A phenylalanine near the start of the target chain lay ringed by hydrophobic side chains from the second and fourth helices of a 93-residue minibinder. The target was a W2 domain-containing protein from Emiliania huxleyi. All structures and binding outcomes described here were computed by a predictive model, and none was measured.

Target sequence: MEAAESSASWRAFLRSPRHCAESLFRQVAEKRELQPLDLFGFLFDGVLDAAAVTTLKAHTRLLQKLYKATPDKKKTQSFLLKQIEALVGRVPELEKKVPTLLKLLYDADILDDEDVLFKWHEKESKKKLGRKVREAAAPFITWLKEADDESEEESD

Starting binder: SPTLEEILSEMDDEDFEILQRIFRVANRLKMAIDQKEAAEASSGSSSKELKKLDKKIDRYSKKLKREMKKAFAGSPLIKEYFDVLFKQLGQNQ

Backbone model:
């Protein structure tokens, strides 16, 4: 009973809470489909840290399953963009990884609605963090626009 | 005694919400600790920045202990989960 709060166990827990939180995310996402948007929120706020690219890659299939369970895809994608902004605010070293994070979710067919992405990028953010994240996203947005030009219907 | 996975399988939505809150606070505490360690390794960090991080660490530490104490009192399954977890962490050398 009292072993749960011993000084040694407490310190061990604080060294790596991400492992336990990641396990919880997997258990809930794999076995229960409760409140998929809240579970995305937990992933970003409770599990992701500086290793976010690796962690997201490791759970692509579960992320896709969770995404399919959301009722409104555009709102989900807008929510994920806000979560990426907040994550960069908590973990500044991820700023340089924003294009990688966006590309990873785009390739997973989760964050792939160009109308949502372009409107988010073009929107003037009144917060310094929002401007920084949009600036960091520019290489991905440019790549996506160039891909569109190659794939767009030919004008006659 | 049951495994962590077996304990999790018995939890309801309210238990999962409480666990998620605990891990959100734990993650933010770990991030603040990491930020302080990085700042201490940098010769460019100000005394004011370090004091701000110390206050954040203290605040999140207190919040985490409060959330866990409340959860243990209100949920036998959450208490059992952490009893098993901390026993495993204490035995892992």
């Amino acid at each position: 009973m009292e072993a749960a709060e011993s000084s040694a166990s407490w310190r061990a827990f604080l060294r790596s809470p991400r492992h336990c939180a990641e396990s919880l995310f997997r258990q809930v996402a794999e076995k229960r489909e409760l409140q998929p948007l809240d579970l995305f929120g937990f992933l970003f706020d409770g599990v992701l840290d500086a290793a976010a690219v690796t962690t997201l890659k490791a759970h692509t299939r579960l992320l896709q399953k969770l995404y399919k369970a959301t009722p409104d895809k555009k709102k989900t994608q807008s929510f994920l963009l806000k979560q990426i902004e907040a994550l960069v605010g908590r973990v500044p070293e991820l700023e340089k990884k924003v294009p990688t994070l966006l590309k990873l979710l785009y390739d997973a067919d989760i964050l792939d609605d160009e109308d949502v992405l372009f409107k988010w990028h073009e929107k003037e953010s009144k917060k310094k963090l929002g401007r920084k994240v949009r600036e960091a996203a520019a290489p991905f947005i440019t790549w996506l626009k160039e891909a569109d030009d190659e794939s767009e219907e030919e004008s006659d | 005694s049951p495994t962590l996975e077996e304990i999790l399988s018995e939890m309801d939505d309210e238990d999962f919400e409480i666990l998620q809150r605990i891990f959100r606070v734990a993650n933010r505490l770990k991030m603040a600790i990491d930020q302080k360690e990085a700042a201490e390794a940098s010769s460019g960090s100000s005394s004011k920045e370090l004091k701000k991080l110390d206050k954040k660490i203290d605040r999140y530490s207190k919040k985490l202990k409060r959330e866990m104490k409340k959860a243990f009192a209100g949920s036998p399954l959450i208490k059992e989960y952490f009893d098993v977890l901390f026993k495993q962490l204490g035995q892992n050398q």

Each round mutated the reference, meaning the best binder up to that point.

Round 1 put leucine in place of Lys30, which, from what the model said, likely diminished binding greatly. The lysine, on helix 2, had rested against the target's Arg15 and Pro17, and without it the binder could not be placed reliably. This suggested that the position needed lysine's reach or charge, which a branched hydrocarbon lacks.

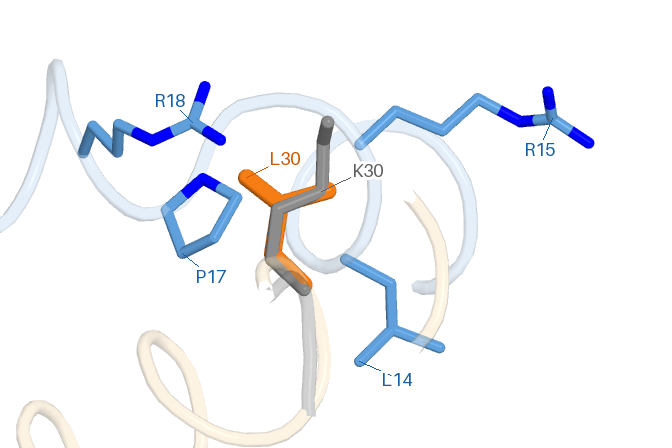
Leucine (orange) in place of Lys30 (gray), with target residues Leu14, Arg15, Pro17 and Arg18 in blue. Each close-up shows one of several predicted models, with close polar atoms joined by dashes; the text goes by what most predictions agree on, which may be fewer bonds.

In round 2, leucine in place of Phe23 with methionine in place of Lys30 seemed highly unfavorable to predicted binding. The binder's Phe23 had nestled among the target's Phe13, Cys20, Ala21, Leu24 and Phe42, and the variant had no convincing docked position. Leucine probably underfilled that pocket, although losing Lys30 again may have been enough.

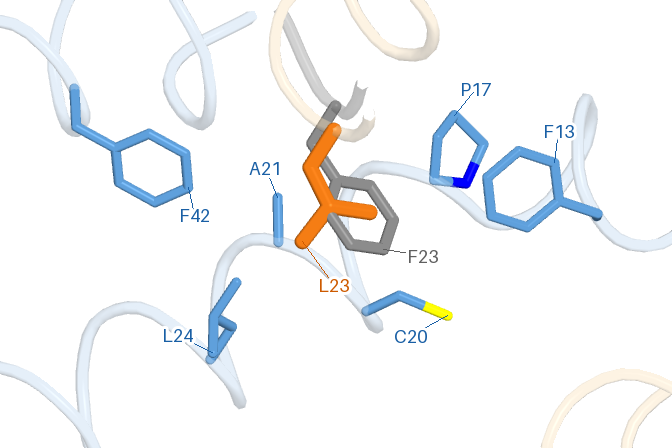
Leucine in place of Phe23, among the target's Phe13, Cys20, Leu24 and Phe42.

Round 3 brought valine in place of Leu64 and arginine in place of Lys65, and the modelled hold was neither tighter nor looser. Both helix 3 positions still lay against the target's Trp10, and the arginine added a salt bridge to the target's Glu5, to no evident benefit. Neither mutation was kept.

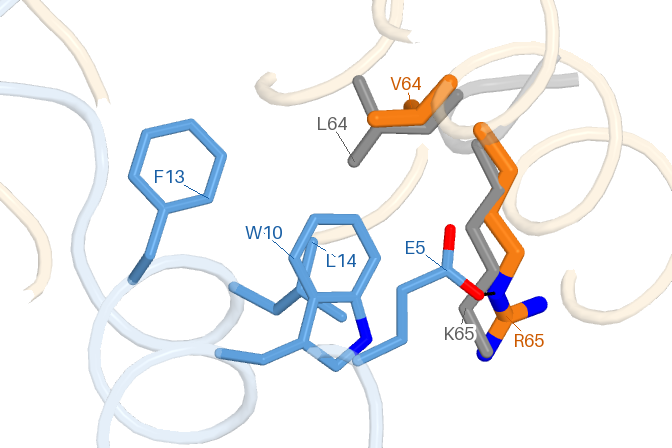
Valine in place of Leu64 and arginine in place of Lys65, near the target's Glu5 and Trp10.

The round 4 variant, with asparagine in place of Gln35, was predicted to be much the stronger binder and became the reference. The shorter amide on helix 2 kept the hydrogen bond to the backbone of the target's Arg90. Elsewhere, the binder's Arg28 and Lys30 gained contact with the target's Arg90 and Ser16, respectively. The helix may have seated more closely, though these modest shifts only partly explained so large a gain.

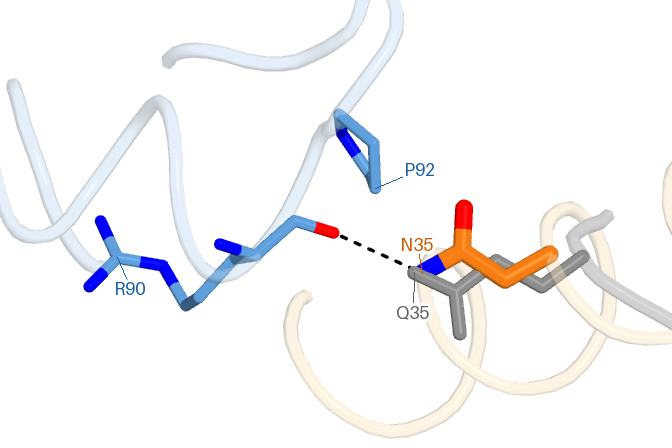
Asparagine in place of Gln35, beside the target's Arg90 and Pro92.

With valine in place of Leu8 and isoleucine in place of Arg24, predicted binding improved in round 5, and both were carried forward. On helix 1, valine met the target's Leu24 and Gln27 as leucine had. On helix 2, isoleucine gave up a salt bridge to the target's Asp45 but still lay against that residue and Phe42, and now reached Gly46 too. A compact hydrophobe plausibly suited this patch, but neither mutation was tested alone.

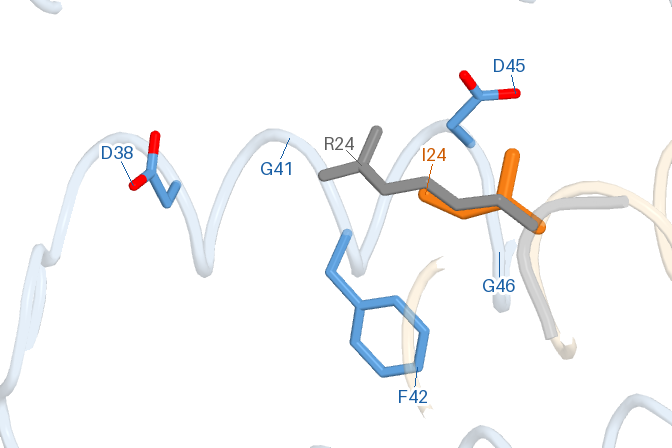
Isoleucine in place of Arg24, with the target's Phe42, Asp45 and Gly46.

Round 6 tried aspartate in place of Asn27 and alanine in place of Gly90, which by the model's account likely cut binding sharply. Asn27 had hydrogen-bonded to the target's backbone at Asp45 and Leu48, while Gly90 on helix 4 only grazed the target's Ser9. No dependable complex emerged. Aspartate was the likelier cause, since it lacks the amide's hydrogen-bond donor and would bring negative charge to an acidic stretch.

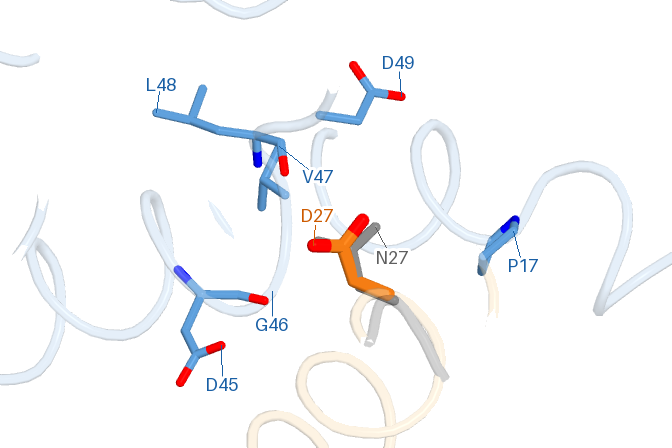
Aspartate in place of Asn27, overlaid on the reference pose by the target's Asp45, Gly46, Leu48 and Asp49.

In round 7, valine in place of Leu19 with tyrosine in place of Phe86 appeared very unfavorable to computed binding. The shorter valine on helix 2 nearly lost touch with the target's Leu24. On helix 4, tyrosine stayed against the target's Ser9 and Phe13 but lost the Trp10 contact and the backbone hydrogen bond to Ser9. Poorer packing at either site could have been responsible.

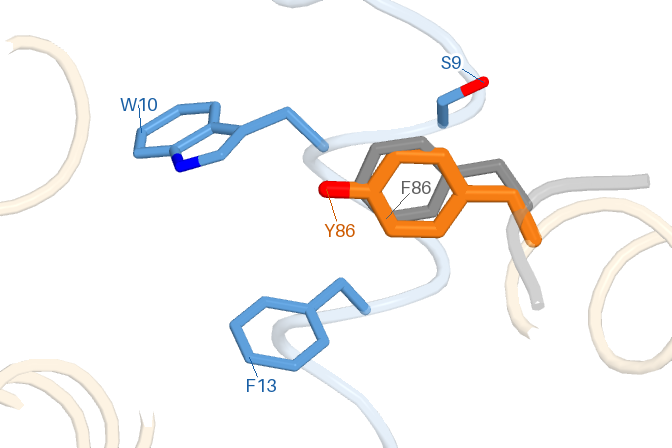
Tyrosine in place of Phe86, with the target's Ser9, Trp10 and Phe13.

Round 8 introduced aspartate in place of Ser9 and phenylalanine in place of Tyr81, and the predicted hold was far looser. The serine on helix 1 had only brushed the target's Gln27 and Arg32, as the tyrosine on helix 4 had its Cys20. Such faint contacts did not explain why the model could no longer settle on a complex.

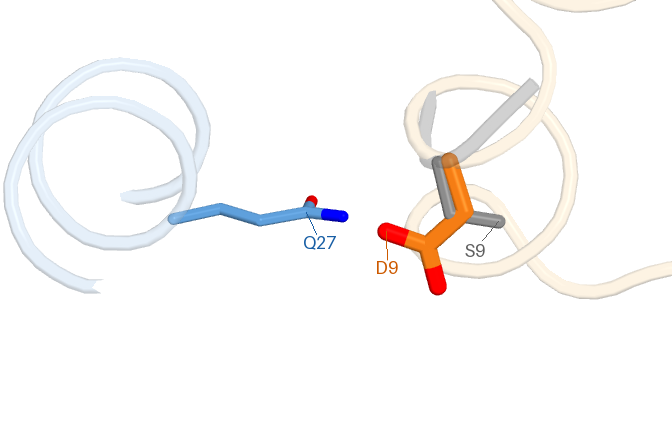
Aspartate in place of the binder's Ser9, overlaid on the reference pose near the target's Gln27.

Built with glycine in place of Gln20 and aspartate in place of Arg28, the round 9 variant was predicted to be by far the weaker binder. These helix 2 residues had supplied packing against the target's Phe42 and a salt bridge to its Asp45, and without them the docking became uncertain. Glycine removes the side chain and tends to destabilize helices, while aspartate would repel Asp45, so both may have contributed.

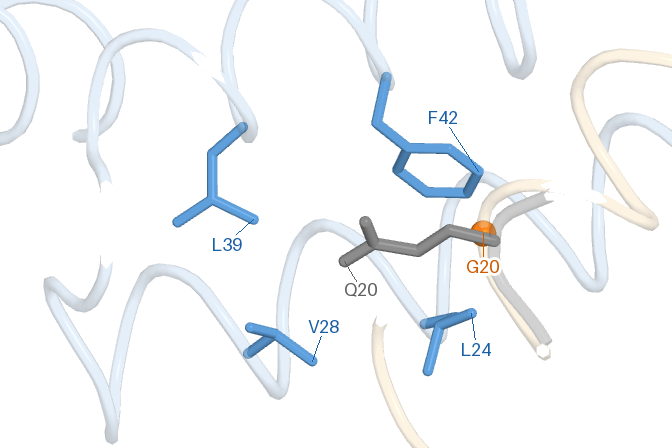
Glycine in place of Gln20, overlaid on the reference pose by the target's Leu24, Val28, Leu39 and Phe42.

With arginine in place of Asn27 and lysine in place of Met31, modelled binding weakened severely in round 10. No trustworthy arrangement remained. Arginine was probably too long to copy the asparagine's bonds to the target backbone, and lysine put a charge where methionine, a turn further along helix 2, had lain against the target's Asp49, Arg90 and Val91.

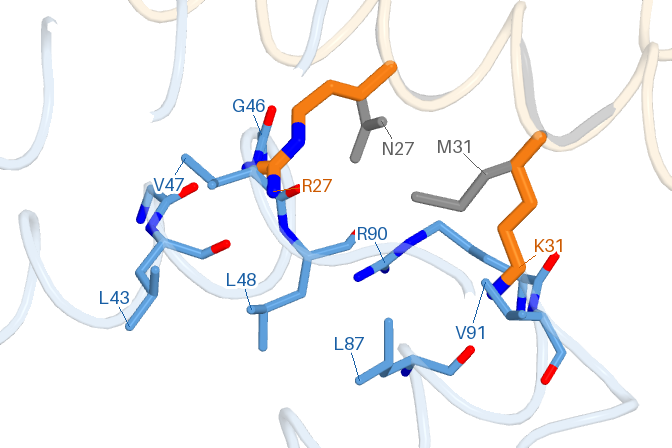
Arginine in place of Asn27 and lysine in place of Met31, overlaid on the reference pose near the target's Gly46, Leu48, Arg90 and Val91.

Round 11 put aspartate in place of Gln20 and glutamate in place of Gln93, which the model indicated likely diminished binding a great deal. Gln20 had leaned on the target's Phe42, whereas the terminal Gln93 hardly reached its Ala8. The variant found no clear seat, perhaps because a short, charged side chain was costly beside a hydrophobic surface, though the two effects were not separated.

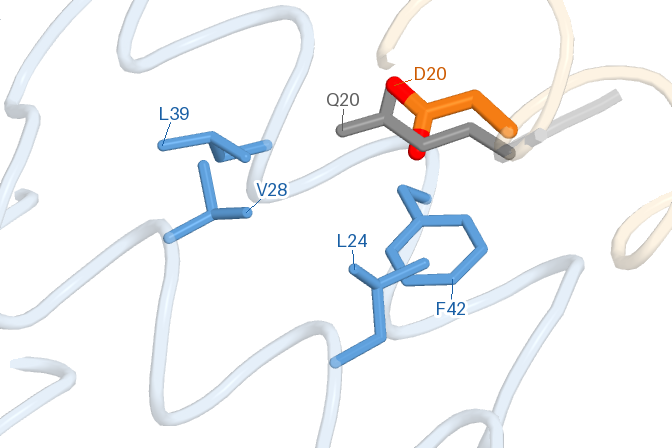
Aspartate in place of Gln20, overlaid on the reference pose by the target's Leu24, Val28, Leu39 and Phe42.

In round 12, tyrosine in place of Ile24 seemed strongly unfavorable to predicted binding. The ring still touched the target's Asp45 but no longer its Phe42 or Gly46, and the binder's Asn27 lost its hydrogen bond to the Asp45 backbone. Tyrosine was apparently too bulky and rigid to lie where isoleucine had.

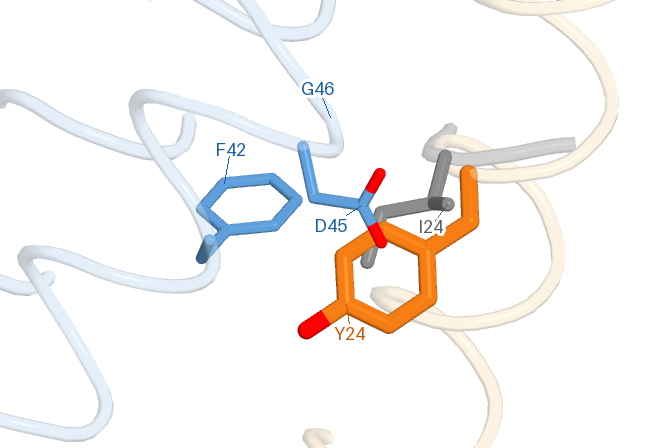
Tyrosine in place of Ile24, with the target's Phe42, Asp45 and Gly46.

Round 13 brought glutamate in place of Asp13 and leucine in place of Tyr81, and the computed hold was looser. At the start of helix 2, a salt bridge to the target's Arg32 gave way to a glancing touch on its Leu34. Leucine lost the tyrosine's faint contact with the target's Cys20, and the binder's nearby Phe86 lost its hydrogen bond to the target's Ser9 and its contact with Trp10. Helix 4 may have shifted, but either mutation could have caused the decline.

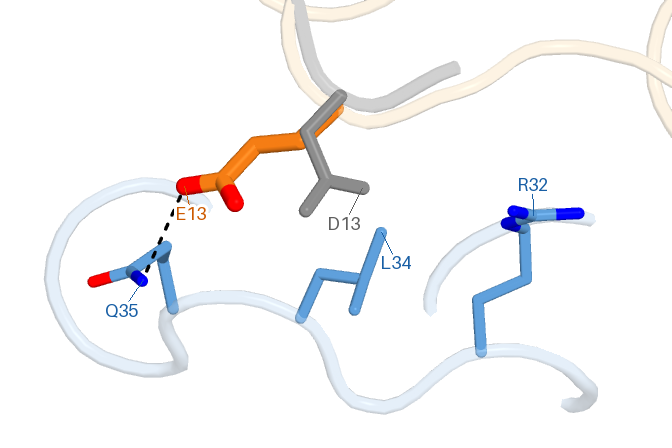
Glutamate in place of Asp13, near the target's Arg32, Leu34 and Gln35.

The round 14 variant, with lysine in place of Asp13 and isoleucine in place of Met31, was the stronger binder in the prediction and became the reference. Lysine rested on the target's Leu34, so the salt bridge to its Arg32 appeared dispensable. Isoleucine kept methionine's target partners, Asp49, Arg90 and Val91. Meanwhile the binder's Lys30 gained a salt bridge to that Asp49, and its Lys65 settled against the target's Trp10. These additions may have helped, but neither mutation could be credited alone.

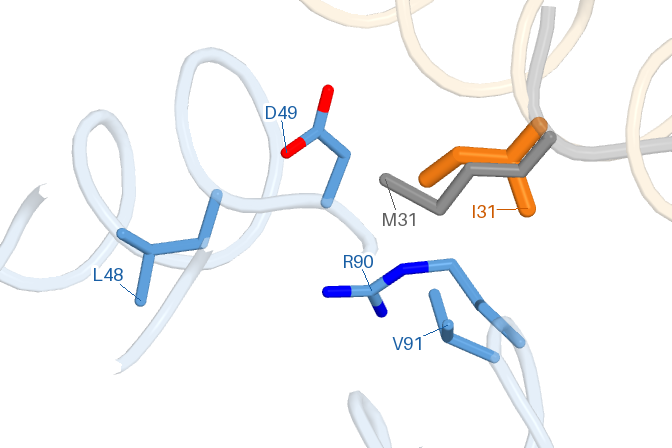
Isoleucine in place of Met31, with the target's Leu48, Asp49, Arg90 and Val91.

With lysine in place of Gln88, predicted binding held steady in round 15. Neither side chain at this helix 4 position made lasting contact with the target, and the reference stayed as it was.

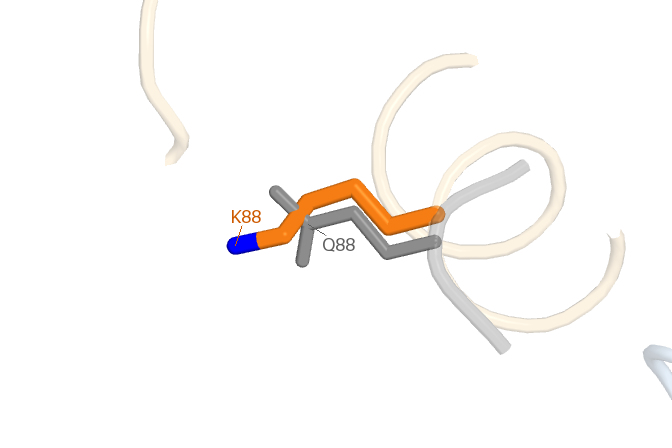
Lysine in place of Gln88, with no target residue near enough to be drawn.

Round 16 tried aspartate in place of Ser9 by itself, which according to the model likely had no effect on binding. Where serine had only skimmed the target, aspartate made a hydrogen bond to its Gln27, a salt bridge to Lys31 and a backbone hydrogen bond to Arg32. Such polar contacts may only have repaid the cost of displacing water, and the mutation was not kept. The result cast suspicion on the loss of the binder's Tyr81 in round 8, although the reference had since changed.

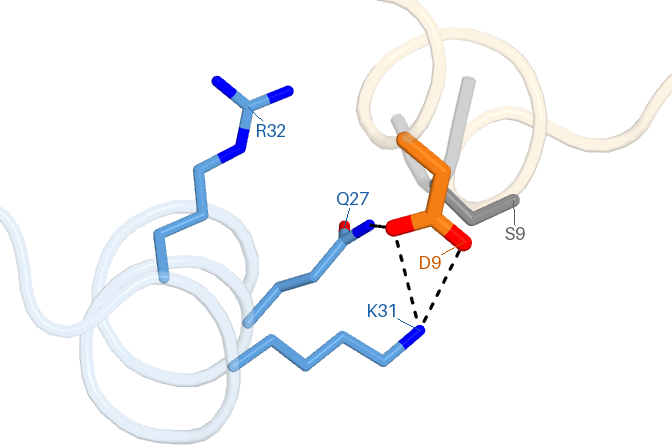
Aspartate in place of the binder's Ser9, with the target's Gln27, Lys31 and Arg32.

In round 17, histidine in place of Ile24 appeared unfavorable to modelled binding. Like tyrosine, it kept contact with the target's Asp45 and lost Phe42 and Gly46, though at a smaller cost. Flat rings seemed to fit this patch less well than isoleucine or the original, flexible arginine.

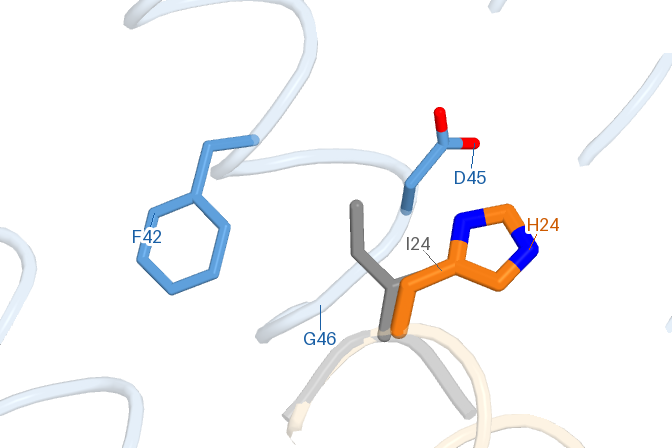
Histidine in place of Ile24, with the target's Phe42, Asp45 and Gly46.

The best design was that of round 14, predicted to bind far better than the start and through a confidently modelled interface. It carried valine in place of Leu8, lysine in place of Asp13, isoleucine in place of both Arg24 and Met31, and asparagine in place of Gln35.

Final binder: SPTLEEIVSEMDKEDFEILQRIFIVANRLKIAIDNKEAAEASSGSSSKELKKLDKKIDRYSKKLKREMKKAFAGSPLIKEYFDVLFKQLGQNQ

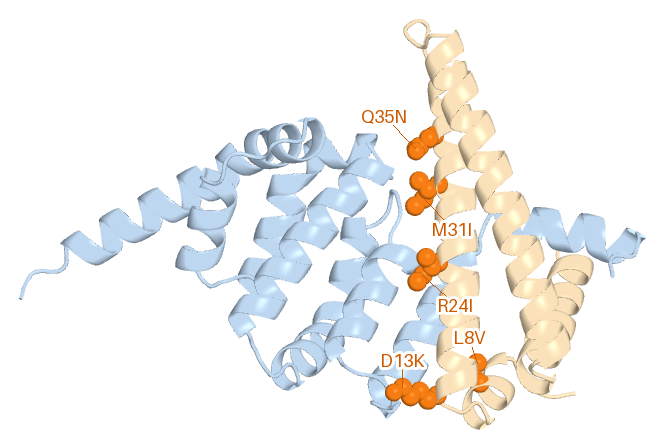
The whole final complex, with the target pale blue, the binder pale orange and the side chains that differ from the start as orange spheres.

The predictions favored a binder anchored by helix 2, with Phe23 in the hydrophobic pocket between the target's Phe13 and Phe42, flanked by the binder's Leu19 and Gln20. Along that helix they favored asparagines at 27 and 35 to bond with the target's backbone, Arg28 and Lys30 to pair with its Asp45 and Asp49, and aliphatic side chains at 24 and 31. On helix 4 they favored Phe86 against the target's Trp10 and Phe13, and the binder's Tyr81 for reasons its contacts left unclear. Only the preferences at 24, 30 and 35 rested on single mutations.

The modelled results argued against rings at binder position 24 and leucine at 30 and, less directly, against a smaller residue at 23, glycine or aspartate at 20, an acid at 28, and charge at 27 or 31. Extra salt bridges from binder positions 9 and 65 brought no predicted gain.